Target, a histone acetyltransferase Rv0428c-like SH3 domain-containing protein from a Geodermatophilaceae bacterium: MTQARISPADVGHRVVVRRRLPGQSGPTGGPAYTDVLGIVEHCDAVTIRVRRADHTLVEILIADVARARRIPPPPVPRER
Binder, a nanobody, as it stands at the start: QVQLVESGGGLVQAGGSLRLSCAASRSDLKNYDMGWYRQAPGKQRELVADILPDGSADYADSVKGRFTIARDNAKNTAYLQMNSLKPEDTAVYYCNAWDIYKENSGLWGQGTQVTVSS

In silico complex, binder last:
Amino acid sequence: MTQARISPADVGHRVVVRRRLPGQSGPTGGPAYTDVLGIVEHCDAVTIRVRRADHTLVEILIADVARARRIPPPPVPRER
Amino acid sequence: QVQLVESGGGLVQAGGSLRLSCAASRSDLKNYDMGWYRQAPGKQRELVADILPDGSADYADSVKGRFTIARDNAKNTAYLQMNSLKPEDTAVYYCNAWDIYKENSGLWGQGTQVTVSS
Repeated sequence: MTQARISPADVGHRVVVRRRLPGQSGPTGGPAYTDVLGIVEHCDAVTIRVRRADHTLVEILIADVARARRIPPPPVPRER
Repeated sequence: QVQLVESGGGLVQAGGSLRLSCAASRSDLKNYDMGWYRQAPGKQRELVADILPDGSADYADSVKGRFTIARDNAKNTAYLQMNSLKPEDTAVYYCNAWDIYKENSGLWGQGTQVTVSS
């Protein structure tokens, strides 16, 4: 329950999602990753959709999620 | 540039213990999630344990009760205490840190070999 720990219960919560980039190697020889930060708007058994702060909606296959965690919002007085 | 430096790996017999350390070369990692991944030959890199800035830790099921992660924010260092080691724990262990408020902020160490003999 540690890797790819994202579920429908996370909808509405702020998360950071680390996704694998297929066909690429990371700096130490393992898989390459990129991170997506935002609010989960949808989650089912196949995909999640994360709304970024710039309002872009990113769809991520659950199979590509290496790691996801709930996080608090940034300490920004006007944009909670 | 910030670099993560792992230490503490080595050869140990089954049932033994090792303590891994991961130190940042400079700078403040107080907003970083710090953790350990491992990769055995022919396997994908898997998360072993991580610890949030507030000290909240999480573990892979395969290591719960045997491994303990801790952090010292003043020293920008994370520690992984590995007890009751098994041959299946043999892998290269990589330290990782990422700023929980920034995309693509991940830092990786170069890895330290842990070998557990039966």

Where does this nanobody sit? It lies against target strands rich in arginine (Arg14, Arg18, Arg52, Arg67, Arg69), with Val16, Asp35 and Leu37 among them and a proline stretch, Pro72 to Pro75, alongside. Both chains are numbered sequentially. Each variant is compared with the reference, the best design so far. Everything here is computational: predictions, not assays, supply both the structures and the outcomes, and whether any design really binds is unknown.

Should L52Y, I100F, S105K and G106E go into the affinity-maturation round together? In the reference, Leu52 in CDR2 lies against the target's Arg69, and Ile100 in CDR3 against its Ile71. Ser105 and Gly106, also in CDR3, only graze the target, at Asp35 and, for Gly106, Arg18 too.

No; the set is predicted to undermine binding, and the reference stays. The variant's contacts can't be read with confidence. One possible reason is that four changes, two of them bulky aromatics, crowd a surface that smaller side chains already fit.

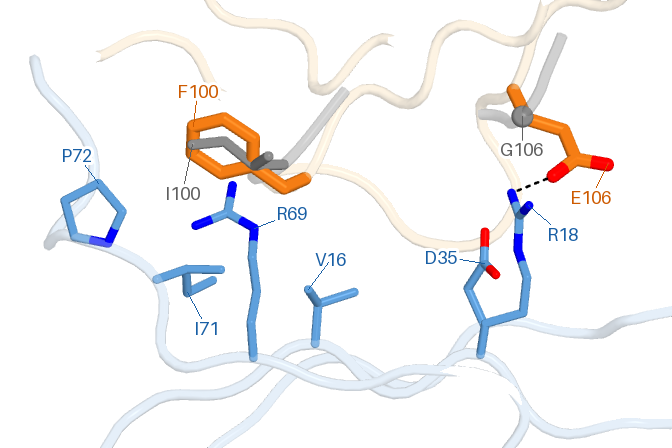
Close-up of I100F and G106E, old side chains gray, new ones orange, and the target's Val16, Arg18, Asp35, Arg69, Ile71 and Pro72 blue. The close-ups each come from a single predicted structure, whose polar contacts are dashed; the discussion ignores those that don't recur across predictions.

What is the expected outcome of D50R, E103I and N104S, relative to the reference? Asp50 in CDR2 forms salt bridges with the target's Arg67 and Arg69. In CDR3, Glu103 pairs with Arg52, hydrogen-bonds to the backbone of Leu37 and touches Asp35 and Val36, while Asn104 hydrogen-bonds with Thr34 and Asp35.

Binding is likely impaired, so none of the three is kept. No reliable new contacts emerge. The set removes two negative charges that face arginines and adds a positive one, which probably costs attraction.

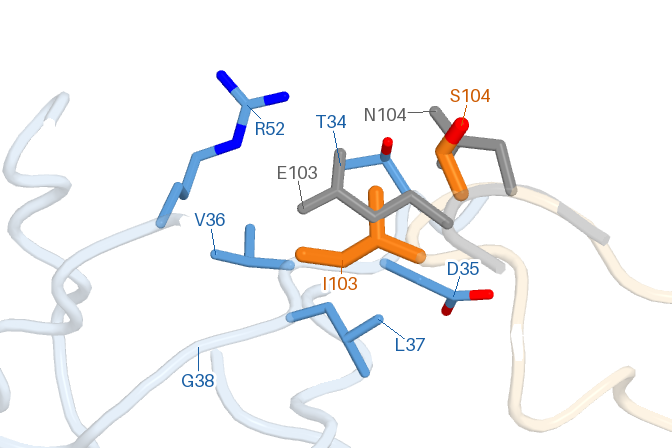
E103I and N104S, laid onto the earlier design's pose, near the target's Thr34, Asp35, Val36, Leu37, Gly38 and Arg52.

How would N96G, Y101M and G106A change the binder's engagement with the target? All three sit in CDR3. Asn96 hydrogen-bonds to the target's Arg18, Tyr101 rests on Pro72 and Pro74, and Gly106 has slight contact with Arg18 and Asp35.

Engagement is predicted to weaken, and the reference is unchanged. The new contacts are too uncertain to describe. Glycine has no side chain to offer Arg18, and methionine has no aromatic ring to offer the prolines; either loss could contribute.

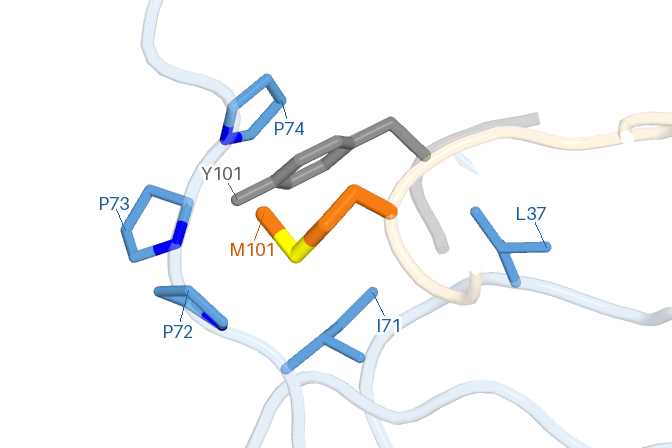
Close-up of Y101M beside the target's Leu37, Ile71, Pro72, Pro73 and Pro74.

Should W98F, D99Y and G106A go into the round? Trp98 in CDR3 spreads over the target's Val16, Arg18, Asp35 and Arg67. Its neighbor Asp99 has no steady contact, and Gly106 has only a slight one.

Optional; predicted binding is about the same, and the substitutions are not carried forward. Phe98 keeps Val16 and Arg18 but gives up Asp35 and Arg67. Tyr101 gains a hydrogen bond to the backbone of Pro72, while Asp50 loses its salt bridge with Arg69 and Glu103 its contacts with Asp35 and Val36. Gains and losses may roughly cancel.

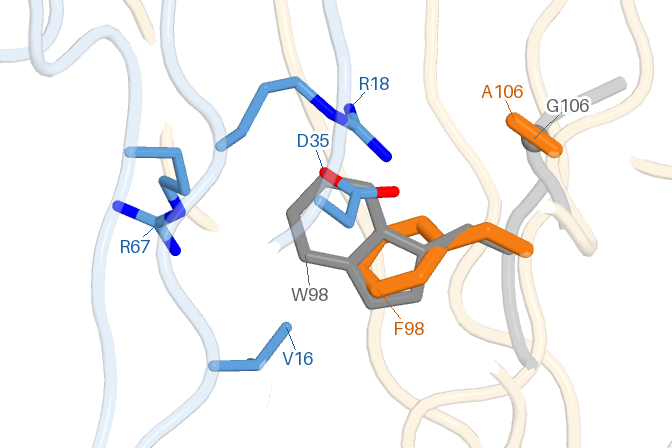
Close-up of W98F and G106A beside the target's Val16, Arg18, Asp35 and Arg67.

What outcome is expected of W98L alone, relative to the reference? The residue replaced is the same broad Trp98, touching the target's Val16, Arg18, Asp35 and Arg67.

Likely improved: the prediction is plainly better, and W98L joins the reference. Leu98 touches only Val16 and Asp35, and Asn104 loses a backbone hydrogen bond to Asp35. Fewer contacts do not explain a gain; perhaps a smaller hydrophobic side chain simply fits better here.

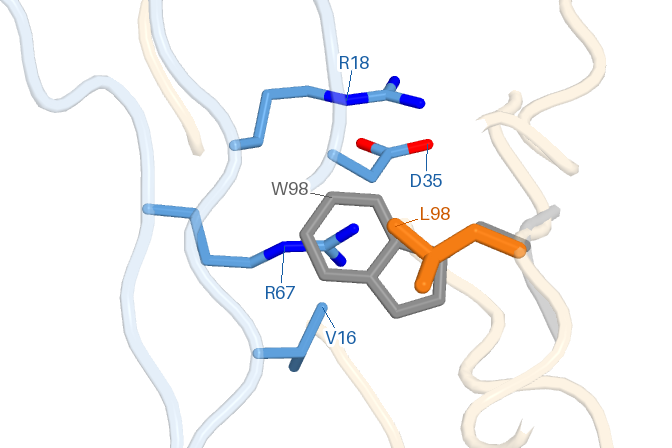
Close-up of W98L beside the target's Val16, Arg18, Asp35 and Arg67.

How would D33L change engagement? Asp33 in CDR1 forms a salt bridge with the target's Arg67.

It is predicted to leave engagement about unchanged, so Asp33 remains. Leu33 makes only light contact with Val16 and Arg69, and Ser56 loses a hydrogen bond to Arg69. In exchange, Leu52 reaches Pro72 and Asp58 forms a salt bridge with Arg67. That new charge pair may make up for the lost one.

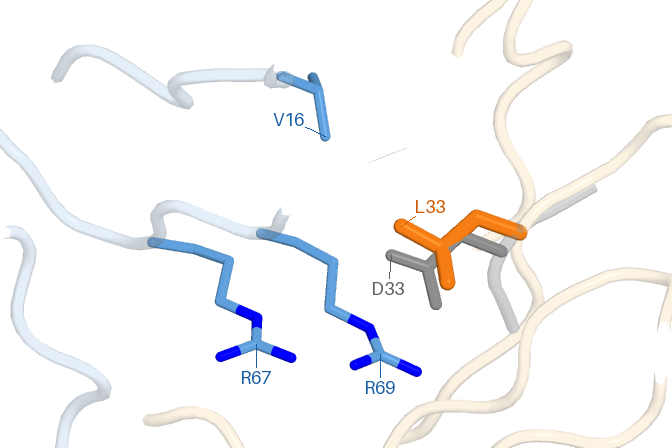
Close-up of D33L beside the target's Val16, Arg67 and Arg69.

Should D33Q, L52A and S56T go into the round? Asp33 pairs with the target's Arg67. In CDR2, Leu52 lies on Arg69, and Ser56 hydrogen-bonds to that same arginine through both backbone and side chain.

No; together they are predicted to undermine binding, and the reference stands. Gln33 hydrogen-bonds to Arg69, Ala52 still touches it, and Thr56 keeps only the backbone bond. Asp58 gains a salt bridge with Arg67, evidently not enough. Alanine's smaller hydrophobic surface may be part of the cost.

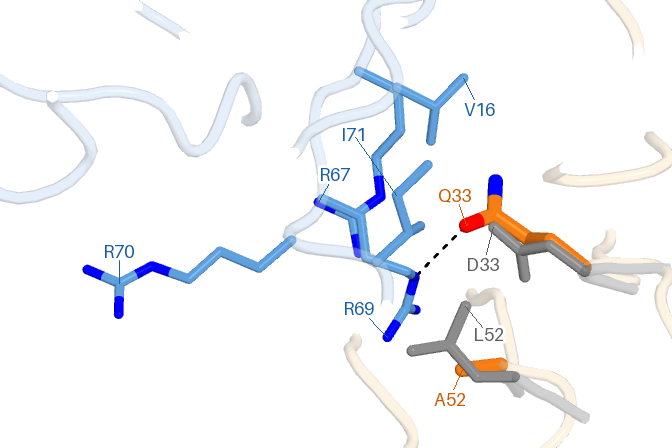
Close-up of D33Q and L52A beside the target's Val16, Arg67, Arg69, Arg70 and Ile71.

What is the expected outcome of D99R, Y101R, E103L and S105G? Asp99 grazes the target's Leu37 and Ser105 its Asp35. Tyr101 covers Pro74 and Pro75, and Glu103 pairs with Arg52 while holding Leu37, partly through its backbone.

Binding is likely impaired, and by a large margin; nothing is kept. The contacts can't be traced reliably. Two added positive charges and two lost negative ones suit an arginine-rich surface poorly, though the set can't show which change matters most.

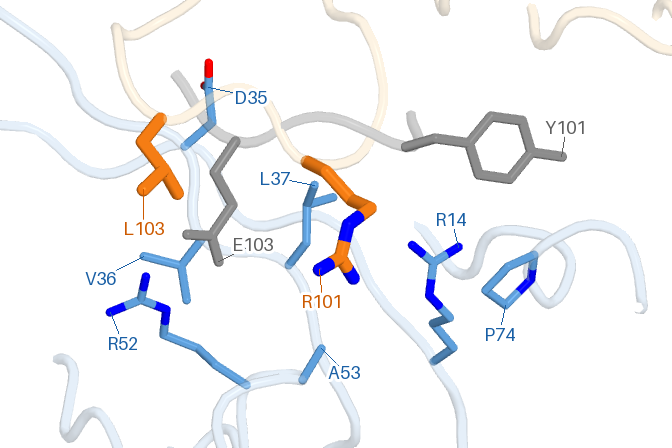
E103L and Y101R, laid onto the earlier design's pose, near the target's Arg14, Asp35, Val36, Leu37, Arg52, Ala53 and Pro74.

How would L52Q change engagement? Leu52 lies against the target's Arg69.

It is predicted to weaken engagement, so Leu52 stays. Where Gln52 settles is unclear. As this is a single substitution, the loss belongs to it: a polar side chain probably can't replace leucine's hydrophobic contact.

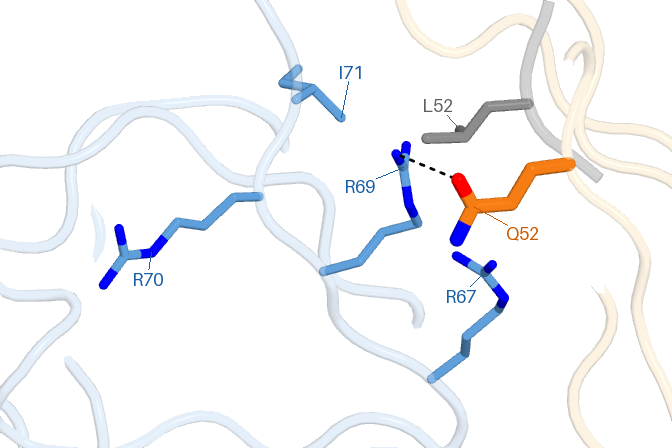
Close-up of L52Q beside the target's Arg67, Arg69, Arg70 and Ile71.

Should D50Q go into the round? Asp50 touches the target's Arg67 and Arg69 and forms a salt bridge with Arg69.

No; it is predicted to undermine binding, and Asp50 is retained. The new contacts are not dependable, but glutamine is polar without being charged, so it can't form a salt bridge with either arginine.

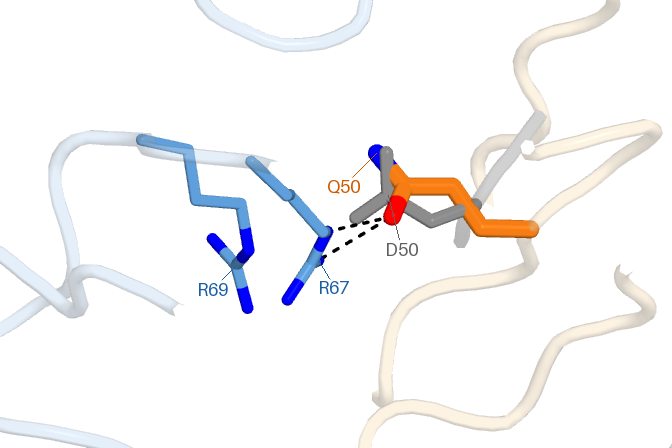
Close-up of D50Q beside the target's Arg67 and Arg69.

What outcome is expected of L52D, L98T and I100M? Leu52 contacts the target's Arg69, and Leu98 contacts Val16 and Asp35. Ile100 touches Ile71 and Pro72, with a backbone hydrogen bond to Arg14.

Likely impaired, and far more than slightly; the reference holds. No trustworthy contacts replace the old ones. Two of the three substitutions swap a hydrophobic side chain for a polar or charged one, which probably strips away hydrophobic contact.

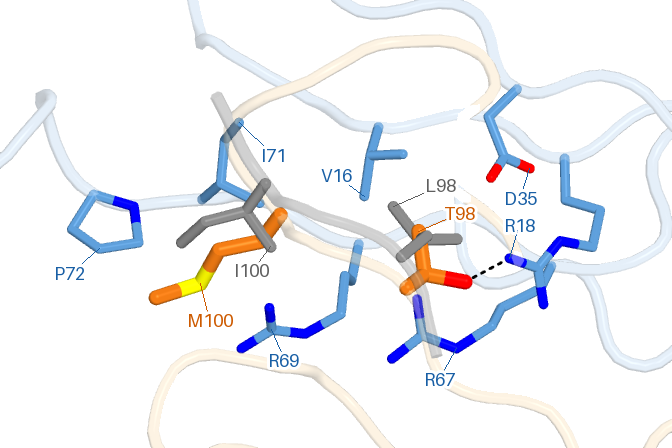
Close-up of I100M and L98T beside the target's Val16, Arg18, Asp35, Arg67, Arg69, Ile71 and Pro72.

How would D33L, S56G, D58E and G106A change engagement as a set? Asp33 pairs with the target's Arg67. Ser56 bonds to Arg69 through backbone and side chain, Asp58 touches Arg69, and Gly106 grazes Arg18 and Asp35.

Engagement is predicted to strengthen, and all four join the reference. Leu33 now lies on Arg69, Gly56 keeps the backbone bond, and Glu58 forms salt bridges with both Arg67 and Arg69. Ala106 behaves as glycine did. The longer acidic side chain at 58 may help, but the set doesn't isolate it.

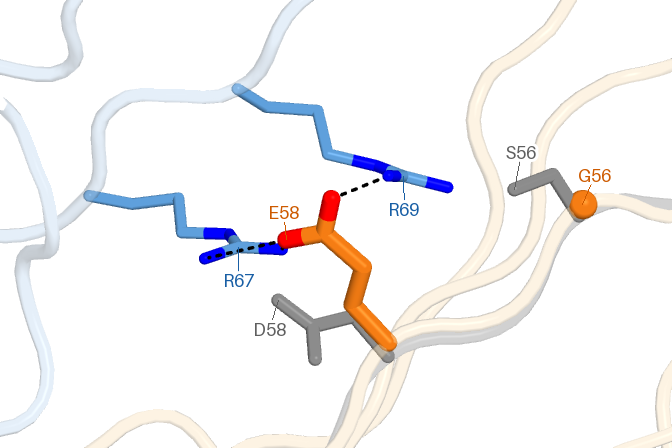
Close-up of D58E and S56G beside the target's Arg67 and Arg69.

Should N96D, D99Y and N104Y go into the round? Asn96 hydrogen-bonds to the target's Arg18, while Asp99 and Asn104 only graze Leu37 and Thr34.

Yes; the set is predicted to boost binding, and all three are carried forward. Asp96 forms a salt bridge with Arg18. Tyr99 still grazes Leu37, Tyr104 has no steady contact, and Tyr101 now reaches Pro73. The new charge pair is a plausible contributor, though the three arrive together.

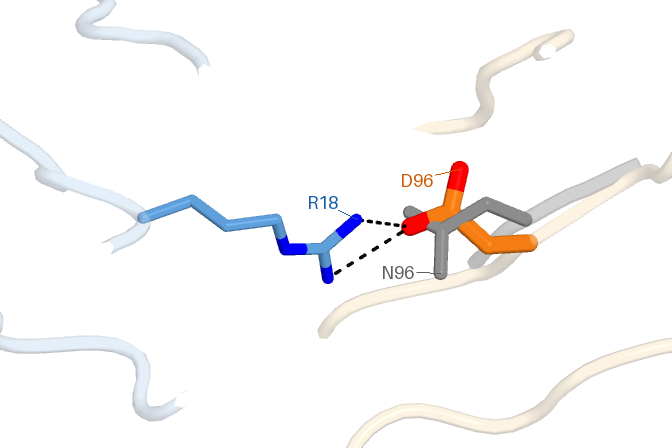
Close-up of N96D beside the target's Arg18.

What is the expected outcome of I51L, G56T, I100F and Y101E? Ile51 grazes the target's Arg69, and Gly56 bonds to it through its backbone. Ile100 touches Ile71 and Pro72 and has a backbone bond to Arg14; Tyr101 lies along Pro72 to Pro75.

Binding is likely impaired by a wide margin, and the reference is unchanged. The new contacts are not clear enough to interpret. Glutamate replaces an aromatic ring with a charge beside prolines, which may account for some of the loss.

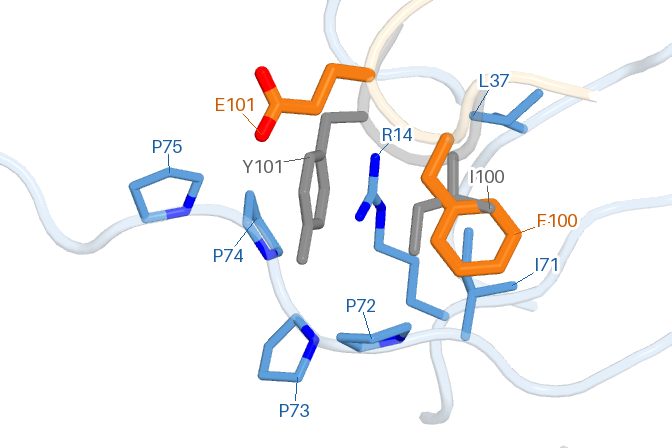
Close-up of I100F and Y101E beside the target's Arg14, Leu37, Ile71 and Pro72 to Pro75.

How would Y101L change engagement? Tyr101 spans the target's Pro72, Pro73, Pro74 and Pro75.

It is predicted to weaken engagement greatly, so Tyr101 stays. Leu101 keeps Pro74 and Pro75 and gains a backbone bond to Arg14, but loses Pro72 and Pro73. New contacts from Arg45, Leu52 and Tyr94 don't rescue it. The prolines seem to favor an aromatic ring over a merely hydrophobic side chain.

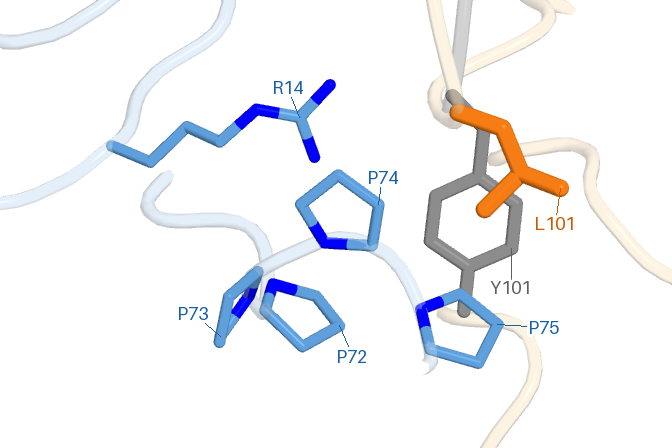
Close-up of Y101L beside the target's Arg14, Pro72, Pro73, Pro74 and Pro75.

Should I100L go into the round? Ile100 touches the target's Ile71 and Pro72 and bonds to Arg14 through its backbone.

No; it is predicted to undermine binding severely, and isoleucine remains. Leu100 keeps only Ile71. Leu98 also loses Val16, and Glu103 its bond to the backbone of Leu37. Since the two side chains are equally large and greasy, shape is the likelier issue.

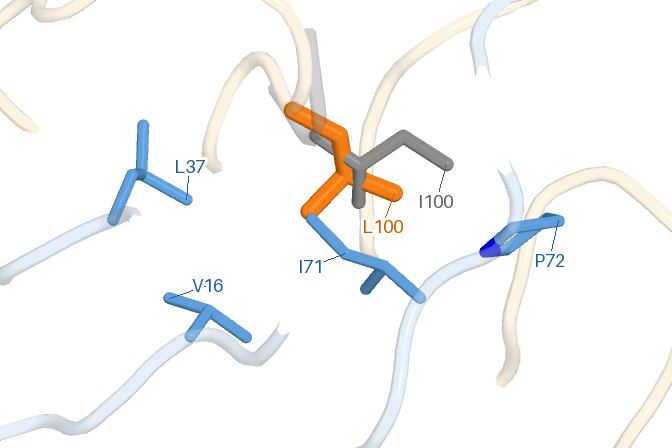
Close-up of I100L beside the target's Val16, Leu37, Ile71 and Pro72.

What outcome is expected of D50I? Asp50 forms salt bridges with the target's Arg67 and Arg69.

Likely impaired, again by a large margin, and the reference keeps its aspartate. No firm contacts can be assigned to Ile50. An uncharged, hydrophobic side chain can't pair with the two arginines.

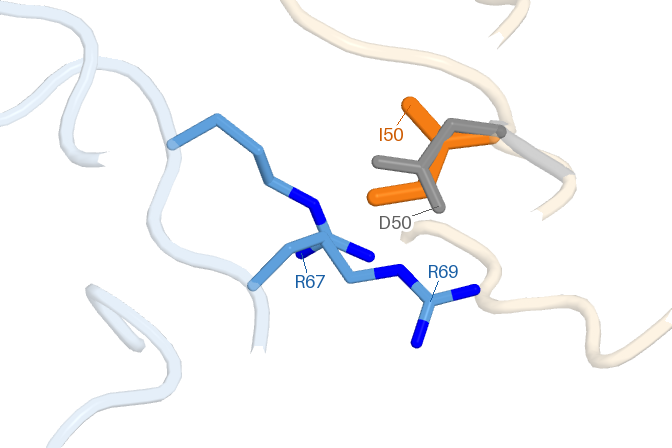
D50I, laid onto the earlier design's pose, near the target's Arg67 and Arg69.

How would A106L change engagement? Ala106 has slight contact with the target's Arg18 and Asp35.

It is predicted to weaken engagement greatly, so alanine stays. Leu106 grazes only Arg18; elsewhere Arg45 gains a hydrogen bond to Thr28 and Gln44 loses Arg20. These small shifts don't explain so large a drop, though leucine's extra bulk may be poorly tolerated.

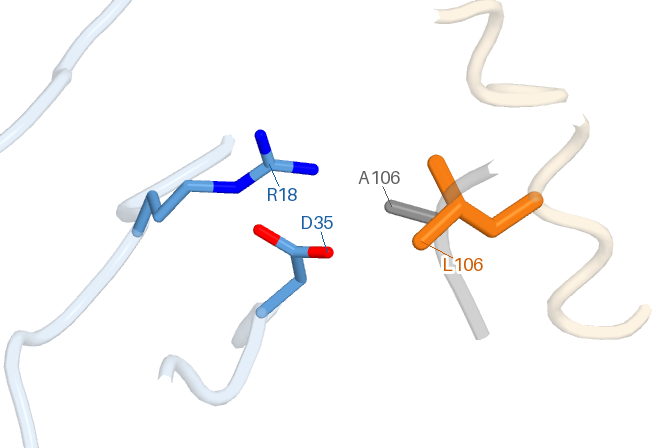
Close-up of A106L beside the target's Arg18 and Asp35.

Should D96Y go into the round? Asp96 forms a salt bridge with the target's Arg18.

No; it is predicted to undermine binding badly, and Asp96 is kept. Tyr96 still lies against Arg18, and Arg45 and Tyr94 gain contacts with Thr28, but the charge pair is gone. Contact alone seems a poor substitute for it.

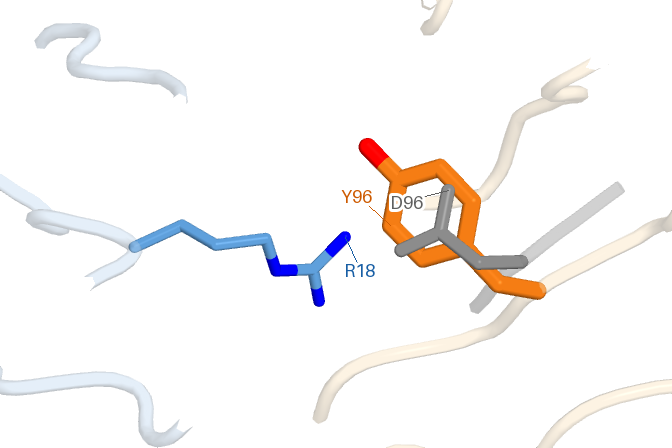
Close-up of D96Y beside the target's Arg18.

Which design is best overall? It is the reference carrying W98L, then D33L, S56G, D58E and G106A, then N96D, D99Y and N104Y. It is predicted to be far better than the start, with moderate confidence in its interface: QVQLVESGGGLVQAGGSLRLSCAASRSDLKNYLMGWYRQAPGKQRELVADILPDGGAEYADSVKGRFTIARDNAKNTAYLQMNSLKPEDTAVYYCDALYIYKEYSALWGQGTQVTVSS

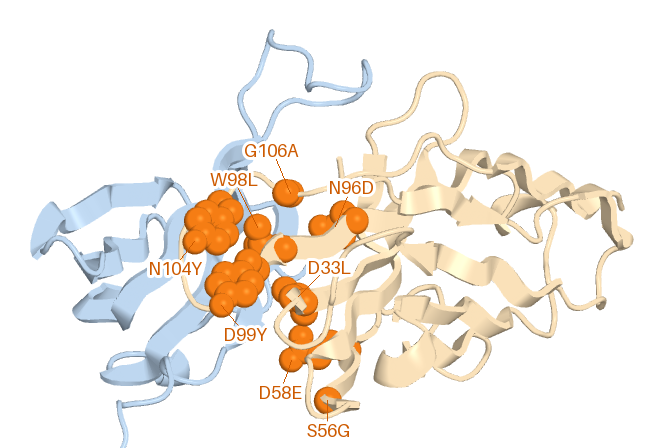
The whole final complex, target pale blue and binder pale orange, with the side chains that differ from the start as orange spheres.

What does this target want from a binder? Above all, the predictions favor negative charge facing its arginines. Asp50 answers Arg67 and Arg69, and both neutral replacements tested alone do worse. Asp96 answers Arg18, where tyrosine fails. Glu103 answers Arg52 and Glu58 answers Arg69, though these two are judged only within sets. Position 33 is more forgiving, since leucine alone does about as well as aspartate.

The predictions also favor particular hydrophobic side chains. Leucine suits position 52 against Arg69, and isoleucine suits 100 against Ile71 and Pro72, where even leucine falls short. Tyrosine suits 101 along the prolines. At 98, leucine is expected to beat tryptophan. Position 106 is best kept small: alanine is accepted, leucine is not.

What should be avoided? Losing the acids at 50 and 96, putting polar side chains at 52, and trading away Tyr101. Added positive charge appears only in sets that do worse, so caution there is sensible rather than proven. The roles of Gly56, Tyr99 and Tyr104 remain open, because each arrives in company.